# Designing a minibinder for a bacterial YopX domain protein

The target is a YopX protein domain-containing protein from bacteria.

Target sequence: MKPNKIVLRFINGNIWKGQTSDFFPNKHHFHIQQLNGEIVEVDINQLKAIFFVKDYSGNKNHIKRYNDTVTGAGRKVRVTFFDGECITGYTQGYSPDRQGFFVIPADMKGNNERIYVIRGSIISIEFCDILSGNAQVLDQASLPHIKRE

Starting binder sequence: QGEEGYSPKEKVEMMIFYLEAVLIANDRARNFFEQGRLPKKLALKILKKDEERVQRAYNEAEDKTPRIKELYRQAMRKIAELQALVRQ

In silico complex, binder last:
């Protein structure tokens, strides 16, 4: 299996970058080979989220607007993490019984191909298909200031 | 499958799923606040939005089943309780 480029964001604020080939949503542990070559075991319960990225450096010029439509990707969801970061995307796998779920960001030009959200790190969730007027995309246009917290 | 494509039964199931998710997220917000990991300003902002969204979703629900009514009451109570805790 080809290794995935990932950025781990921990609940304690730490950020690790590397590759993994043994992450599975039904397992509580996996390994990351960091950029320096060190292989470390990771406990999913310590994570805020796992970002599956195109490039470790990201795209510093990219402005996240979360206004793309991703056909066939499930229900549109908006989540807010405990640190104030807010993402909007699509998920087919949310379940109250699971530790996490994948979100495909509604930002196809962004560096994140998909995000594994650790359910224990979010403090607010909205399923945008519950309200009339298809997600009220207006909230997304103001999101950059929310991430500072 | 858009908004127009959901059956009445599916809409009820989606509402129940949403309200249960709000309850879980509220419990997480309380835990982070009690640990000192969720600032008061952010907590109040999120709780206000949760309150408004839950109220609007409930008002717009076509079929307010007994289960939806109970989950709504629980969600609004938990939101209010956490707001009071944060404001202390």
């Amino acid at each position: 299996m080809k290794p995935n480029k990932i950025v781990l964001r921990f609940i304690n604020g730490n950020i690790w970058k590397g590759q993994t080939s043994d992450f599975f949503p039904n397992k509580h542990h996996f390994h990351i080979q960091q950029l320096n070559g060190e292989i470390v075991e990771v406990d999913i319960n310590q994570l805020k989220a796992i970002f599956f990225v195109k490039d470790y450096s990201g795209n510093k010029n990219h402005i996240k607007r979360y206004n793309d439509t991703v056909t066939g990707a499930g229900r549109k969801v908006r989540v807010t993490f405990f640190d104030g970061e807010c993402i909007t995307g699509y998920t087919q796998g949310y379940s109250p019984d699971r530790q996490g779920f994948f979100v495909i960001p509604a930002d196809m030009k962004g560096n994140n191909e998909r995000i594994y959200v650790i359910r224990g790190s979010i403090i607010s969730i909205e399923f945008c298909d519950i309200l009339s007027g298809n997600a009220q995309v207006l909230d997304q246009a103001s999101l950059p200031h929310i991430k500072r917290e | 499958q858009g908004e127009e494509g959901y059956s009445p039964k599916e809409k009820v199931e989606m509402m129940i799923f949403y309200l249960e998710a709000v309850l879980i997220a509220n419990d997480r917000a309380r835990n982070f606040f009690e640990q000192g990991r969720l600032p008061k300003k952010l907590a109040l902002k999120i709780l206000k939005k949760d309150e408004e969204r839950v109220q609007r979703a409930y008002n717009e629900a076509e079929d307010k089943t007994p289960r939806i009514k109970e989950l709504y009451r629980q969600a609004m109570r938990k939101i209010a309780e956490l707001q009071a805790l944060v404001r202390q």

Nothing here is measured in a lab: the structures are predictions, and each effect is judged by how a model scores the interface.

## 1. What does E60N do in the binder's second helix?

The variant scores about the same as the starting design, which remains the template, the best design so far. Glu60 hydrogen-bonds to the target's Ser132, including its backbone, whereas the shorter Asn60 only brushes target Ile130. Binder Tyr6 also loses its hydrogen bond to target Asp129. These bonds therefore seem dispensable.

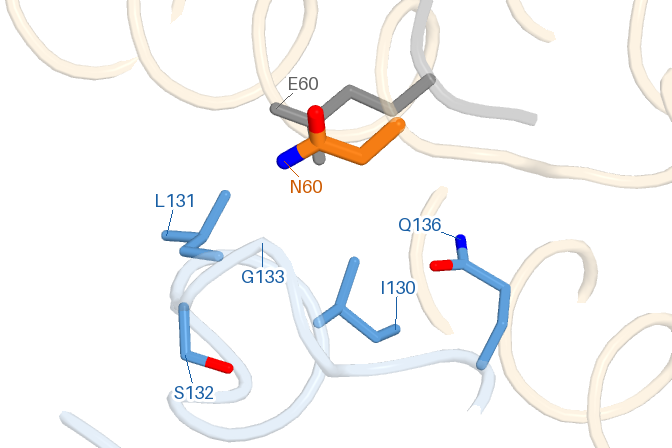
E60N near target Ile130, Leu131 and Ser132, with the old side chain in gray, the new one in orange and target residues in blue. Only one of the repeated predictions is pictured each time, with dashes for its possible hydrogen bonds; the text goes by what most predictions agree on, which may be fewer bonds.

## 2. How does L42V, also in the second helix, fare?

It is predicted to bind far worse. Leu42 rests against the target's Gly84, and with valine the model finds no reliable placement for the binder. Glycine leaves its backbone open to close packing, and the shorter, beta-branched valine may be unable to reach it.

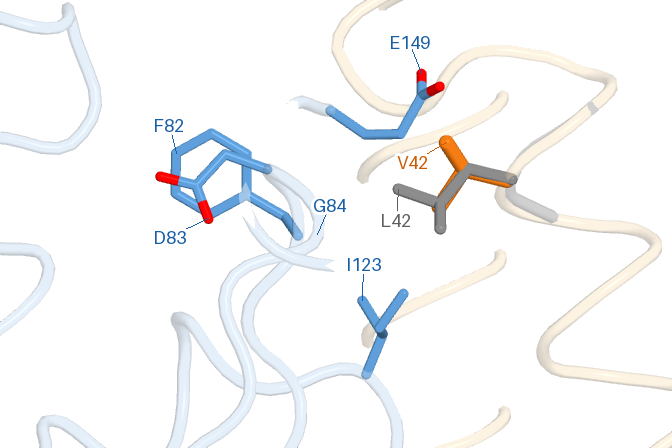
L42V laid onto the template's pose, near target Phe82, Asp83 and Gly84.

## 3. What follows from R56N, further along that helix?

The calculation strongly disfavors it. Arg56 lies against the target's Leu131, while Asn56 only grazes target Asp43 and Asn45 in a different binding arrangement. Arginine's long carbon stem may offer the leucine a packing surface that asparagine lacks.

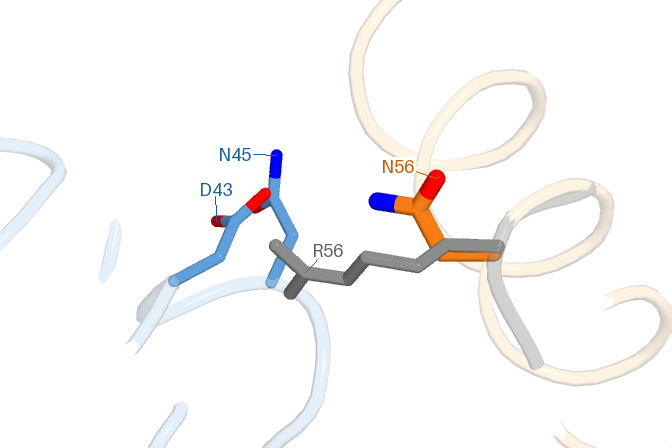
R56N with the template laid onto the variant's pose, near target Asp43 and Asn45.

## 4. What is the effect of N26M in the first helix?

This substitution is expected to hurt greatly. Asparagine and methionine alike make only marginal contact with the target's Ile123, yet the binder shifts and its Arg56 leaves target Leu131. The contacts at position 26 do not explain so large an effect.

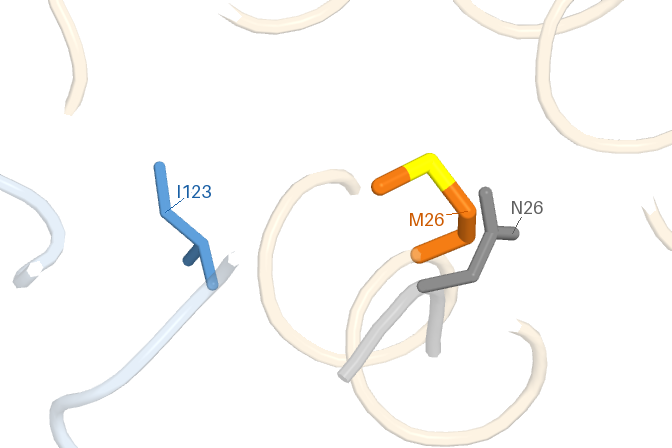
N26M beside target Ile123.

## 5. What happens with L42M in the second helix?

The variant is far inferior by the score. Leu42's packing against target Gly84 gives way to a complex that cannot be modelled with confidence. Both the shorter valine and the longer, more flexible methionine fare badly, suggesting that leucine's shape matters beyond its being hydrophobic.

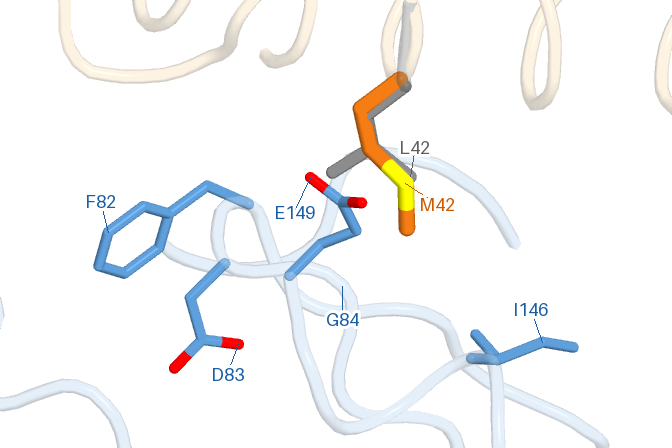
L42M laid onto the template's pose, near target Phe82, Asp83 and Gly84.

## 6. How does the design respond to A57G in the second helix?

The change is predicted to impair binding severely. Ala57 only skims the target's Ile130 and Leu131, but the glycine variant has no dependable docking position. With so little contact to lose, a plausible cause is that glycine's flexibility destabilizes the helix.

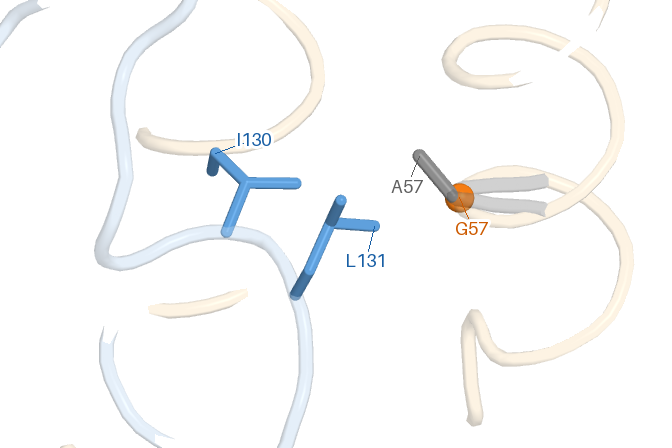
A57G laid onto the template's pose, beside target Ile130 and Leu131.

## 7. What does V22L do in the first helix?

Predicted binding is much worse. Val22 lightly touches the target's Ile125, whereas Leu22 lightly touches target Gly84, with the binder docked differently. The larger side chain may not fit the original arrangement, though such faint contacts cannot establish that.

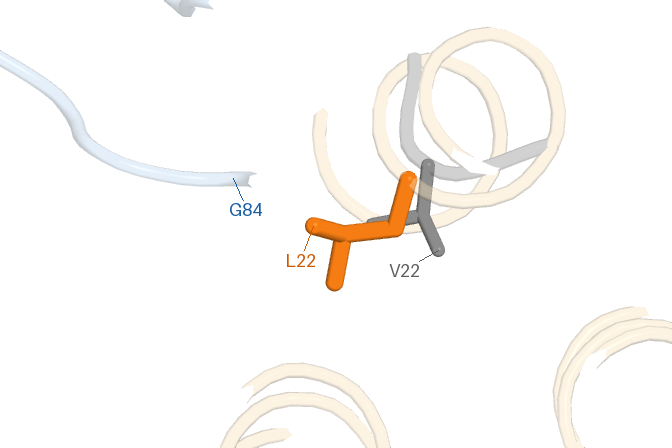
V22L with the template laid onto the variant's pose, beside target Gly84.

## 8. How does F17Y in the first helix compare?

It is heavily disfavored by the calculation. Phe17 sits against the target's Tyr94, Pro96 and Phe127, and with tyrosine no credible complex emerges. The only addition is a hydroxyl, which may crowd this largely nonpolar patch or be buried without a hydrogen-bond partner.

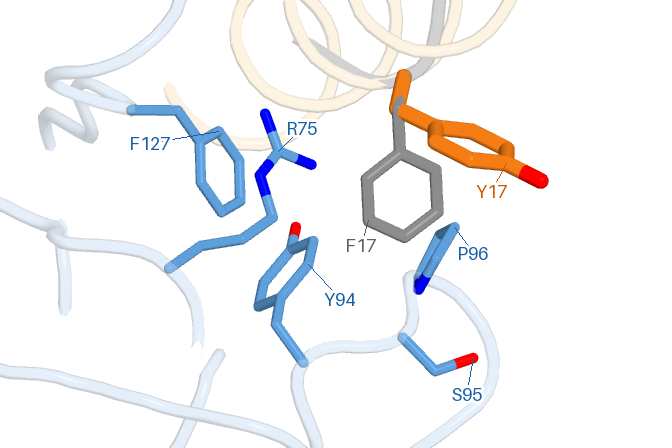
F17Y laid onto the template's pose, among target Tyr94, Pro96 and Phe127.

## 9. What comes of I46Y in the second helix?

The variant is predicted to bind worse. Ile46 contacts the target's Thr80 and Ile123. In a different docking arrangement, Tyr46 lies against target Pro96, Arg119 and Leu143, hydrogen-bonding to Arg119 and the Pro96 backbone. The ring is probably too bulky for the original site, and its new contacts apparently do not compensate.

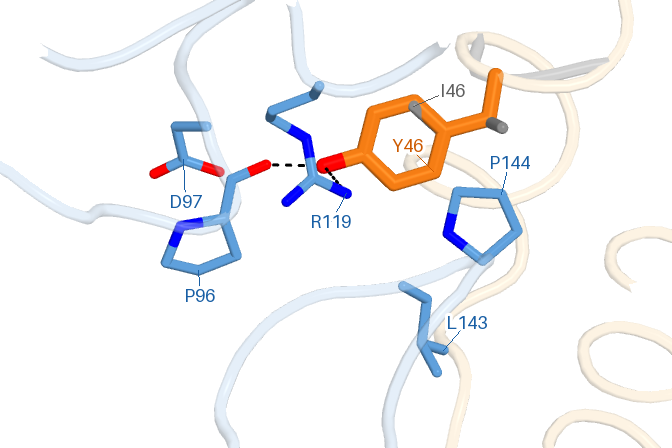
I46Y with the template laid onto the variant's pose, near target Pro96, Arg119 and Leu143.

## 10. What do M15V, A21I and E60H do together?

The combination is expected to hurt badly. In the first helix, Met15 packs against target Ile130, while Val15 scarcely reaches target Leu131. Ile21 keeps alanine's contact with target Tyr94 and adds Arg119 and Ile125. In the second helix, His60 leans on target Ile130 in place of glutamate's hydrogen bonds to Ser132.

The binder shifts. Its Ala25 gains contact with target Ile122 and its Arg28 bonds to the target's Gly120 backbone, but its Met14, Tyr18 and Ile24 lose target Asp129, Ile130 and Pro96, respectively. Extra bulk at position 21 could be displacing the helix, although no substitution can be singled out.

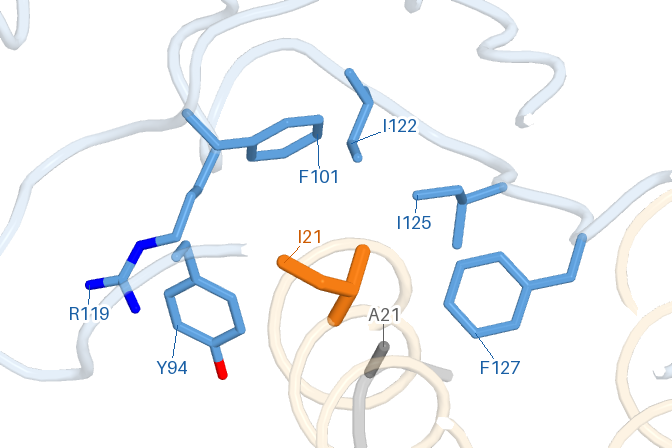
A21I among target Tyr94, Arg119, Ile122 and Ile125.

## 11. How does F17M in the first helix fare?

It is predicted to improve binding, and this variant becomes the template. Met17 keeps phenylalanine's contacts with the target's Tyr94 and Phe127 but gives up Pro96. Taken with the tyrosine result, this suggests that a slim, flexible, nonpolar side chain fits against the target's aromatic rings more comfortably than another rigid ring.

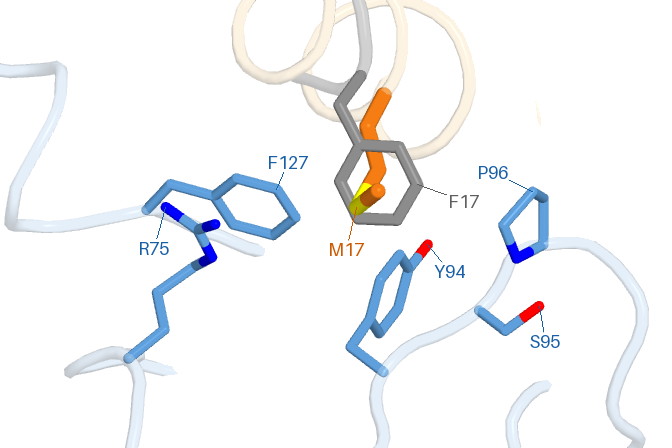
F17M among target Tyr94, Pro96 and Phe127.

## 12. What happens with V22M in the same helix?

By the score, it is far inferior to the new template. Val22 makes only glancing contact with target Ile125, and methionine leaves the binder's placement uncertain. Leucine and methionine are both longer than valine, so space here may be tight.

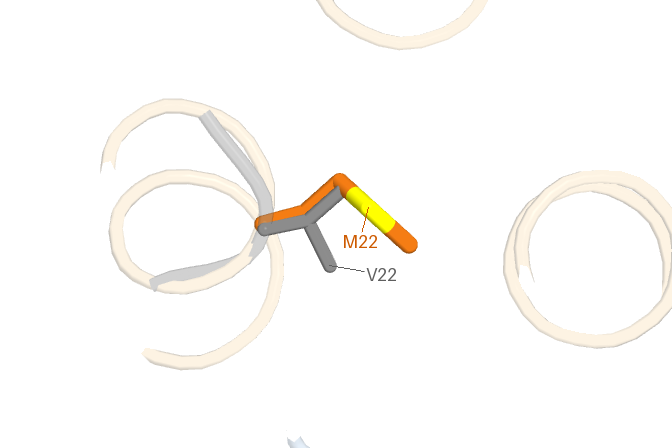
V22M laid onto the template's pose, with no target residue close enough to be drawn.

## 13. What is the effect of L38Y in the loop between the first two helices?

The calculation disfavors it by a wide margin. Leu38 is among the binder residues gathered around the target's Ile123, and the tyrosine variant yields no trustworthy complex. A broad ring with a polar tip may disrupt that hydrophobic cluster.

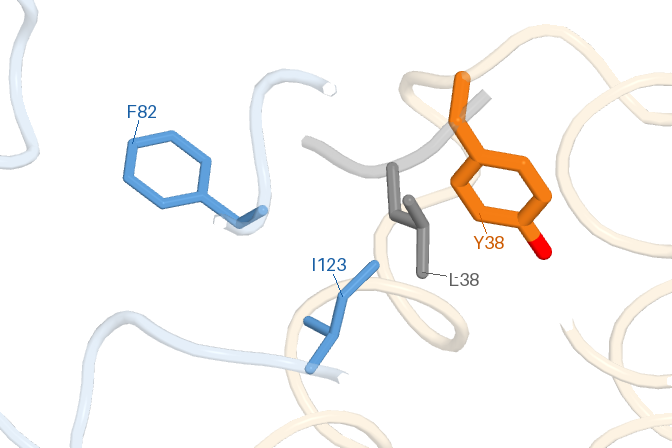
L38Y laid onto the template's pose, beside target Phe82 and Ile123.

## 14. What does R53P do in the second helix?

It is predicted to impair binding greatly. Arg53 packs against the target's Glu126 and forms a salt bridge with it, whereas Pro53 meets target Asn45 in another orientation of the binder. Proline removes the charge and lacks the backbone hydrogen-bond donor that a helix relies on, so distortion of the helix may contribute.

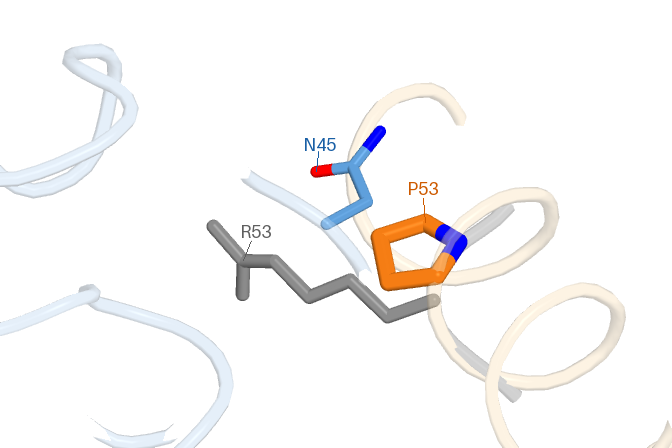
R53P with the template laid onto the variant's pose, beside target Asn45.

## 15. How does D50Y, a helical turn earlier, compare?

This variant is predicted to bind much worse. Asp50 hydrogen-bonds to the target's Ser124. With Tyr50 the binder docks differently, setting the ring against target Phe82, Asp83 and Gly84, with hydrogen bonds to the Phe82 and Gly84 backbone. The original site seems to suit a short polar group.

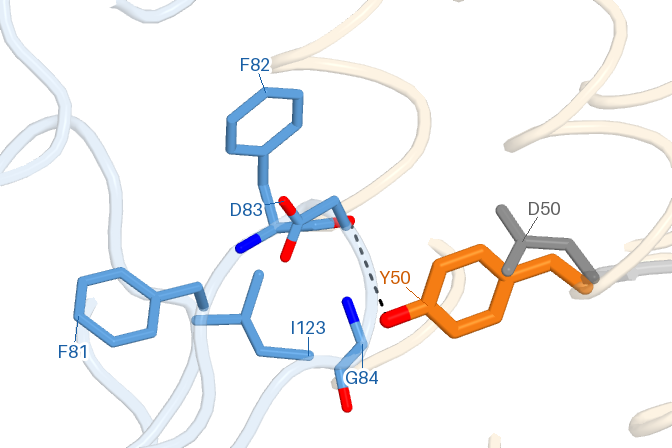
D50Y with the template laid onto the variant's pose, near target Phe82, Asp83 and Gly84.

## 16. What follows from combining M15Q, F32G and R56K?

Together they are expected to hurt severely. In this template, Met15 only brushes target Ile130, Phe32 nestles against target Ile11, Phe82 and Ser121, and Arg56 has no consistent partner. The variant cannot be placed reliably. Losing the ring from the end of the first helix is a likely cause, but the substitutions are not tested separately.

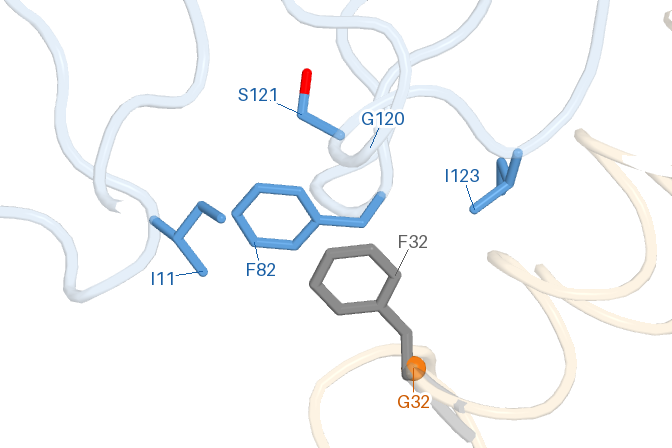
F32G laid onto the template's pose, near target Ile11, Phe82 and Ser121.

## 17. What comes of I46V in the second helix?

The calculation favors it, and Val46 joins Met17 in the template. Valine gives up isoleucine's contact with target Thr80 but keeps Ile123, while binder Arg28 gains a hydrogen bond to the target's Gly120 backbone. A smaller side chain may let the binder settle more snugly, which would also fit the poorer result with tyrosine.

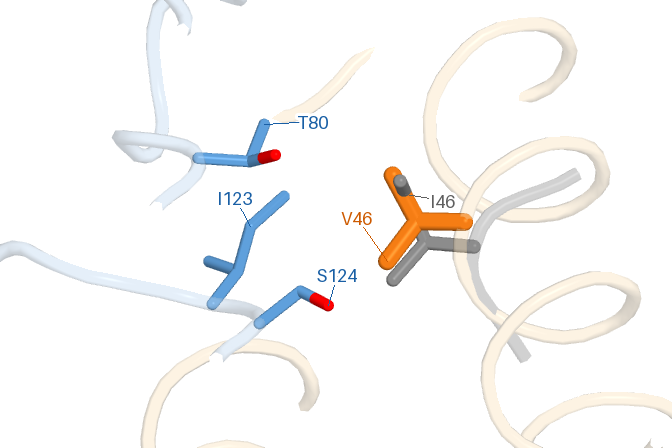
I46V near target Thr80, Ile123 and Ser124.

## 18. How do E3L, R28N and R53N fare together?

The variant is superior by the score and becomes the template. In the binder's N-terminal loop, Glu3 has no stable contact, whereas Leu3 lies against target Asp129 and Ile130. In the first helix, Asn28 still touches target Gly120 but exchanges arginine's backbone hydrogen bond there for bonds to the backbone of target Arg119 and Ile122. Its amide, both donor and acceptor, is well suited to exposed backbone.

In the second helix, Asn53 replaces the salt bridge to target Glu126 with a hydrogen bond and contacts target Leu131. Binder Lys49 now forms a salt bridge with that glutamate and hydrogen-bonds to target Thr80. Meanwhile, binder Tyr6, Met14 and Arg56 lose contacts with target Asp129, Ile130 and Leu131, respectively. The credit belongs to the substitutions as a group.

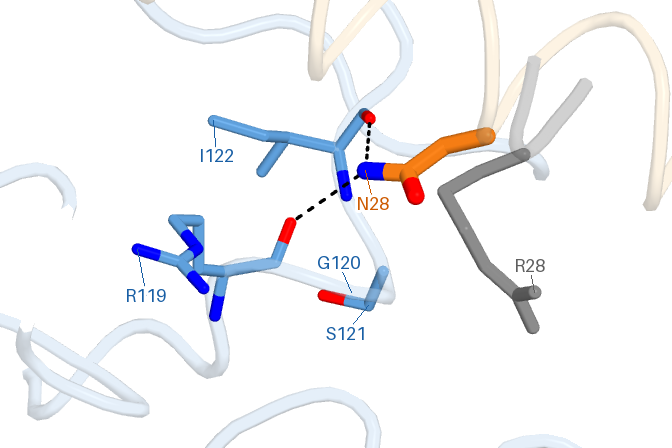
R28N beside target Arg119, Gly120, Ser121 and Ile122.

## 19. What happens with I24Q, A29W and K45M?

The set is predicted to impair binding sharply and is not kept. In the first helix, Ile24 rests on target Pro96 and Arg119, and Ala29 on target Ile123. Lys45, in the second helix, has no lasting target contact. The variant gives no convincing complex, perhaps because tryptophan crowds the target or glutamine weakens nonpolar packing, but the effects cannot be separated.

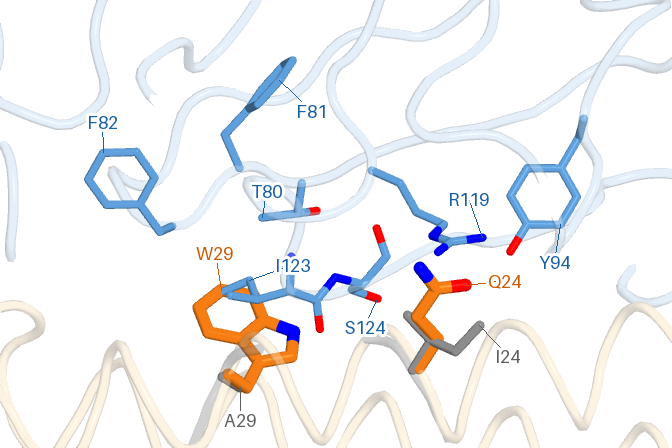
A29W and I24Q laid onto the template's pose, near target Phe82, Tyr94, Arg119 and Ile123.

## The best design and what this target wants

The best design is variant 18, which carries E3L, F17M, R28N, I46V and R53N. It is predicted to bind far better than the start, and its interface is modelled with confidence.

Final binder sequence: QGLEGYSPKEKVEMMIMYLEAVLIANDNARNFFEQGRLPKKLALKVLKKDEENVQRAYNEAEDKTPRIKELYRQAMRKIAELQALVRQ

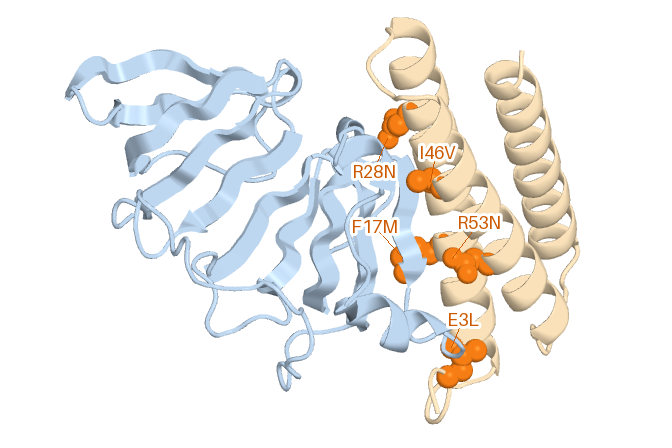
The whole final complex, with the target in pale blue, the binder in pale orange and side chains that differ from the start as orange spheres.

The predictions favor closely sized nonpolar side chains. Around the target's Ile123, these are binder Ala25, Ala29, Leu38 and Val46, flanked by Leu42 on target Gly84 and Phe32 on target Ile11 and Phe82. Against the target's Tyr94 and Phe127, position 17 does better with methionine than with either aromatic residue tried. Binder Tyr18, Ala21 and Ile24 extend that packing surface, while Leu3 and Met14 meet the target around Asp129.

The favored polar arrangement places binder Asn28 against the backbone of target Arg119 and Ile122, binder Asp50 on target Ser124, and binder Lys49 and Asn53 on target Glu126. The asparagines are supported only as a set with Leu3, and the hydrogen bonds from binder position 60 appear optional.

The predictions disfavor tyrosine at binder positions 17, 38, 46 and 50, valine or methionine at 42, asparagine at 56, and the helix breakers proline at 53 and glycine at 57. They also favor keeping binder Val22 and Asn26, where longer side chains are costly even though those positions hardly contact the target.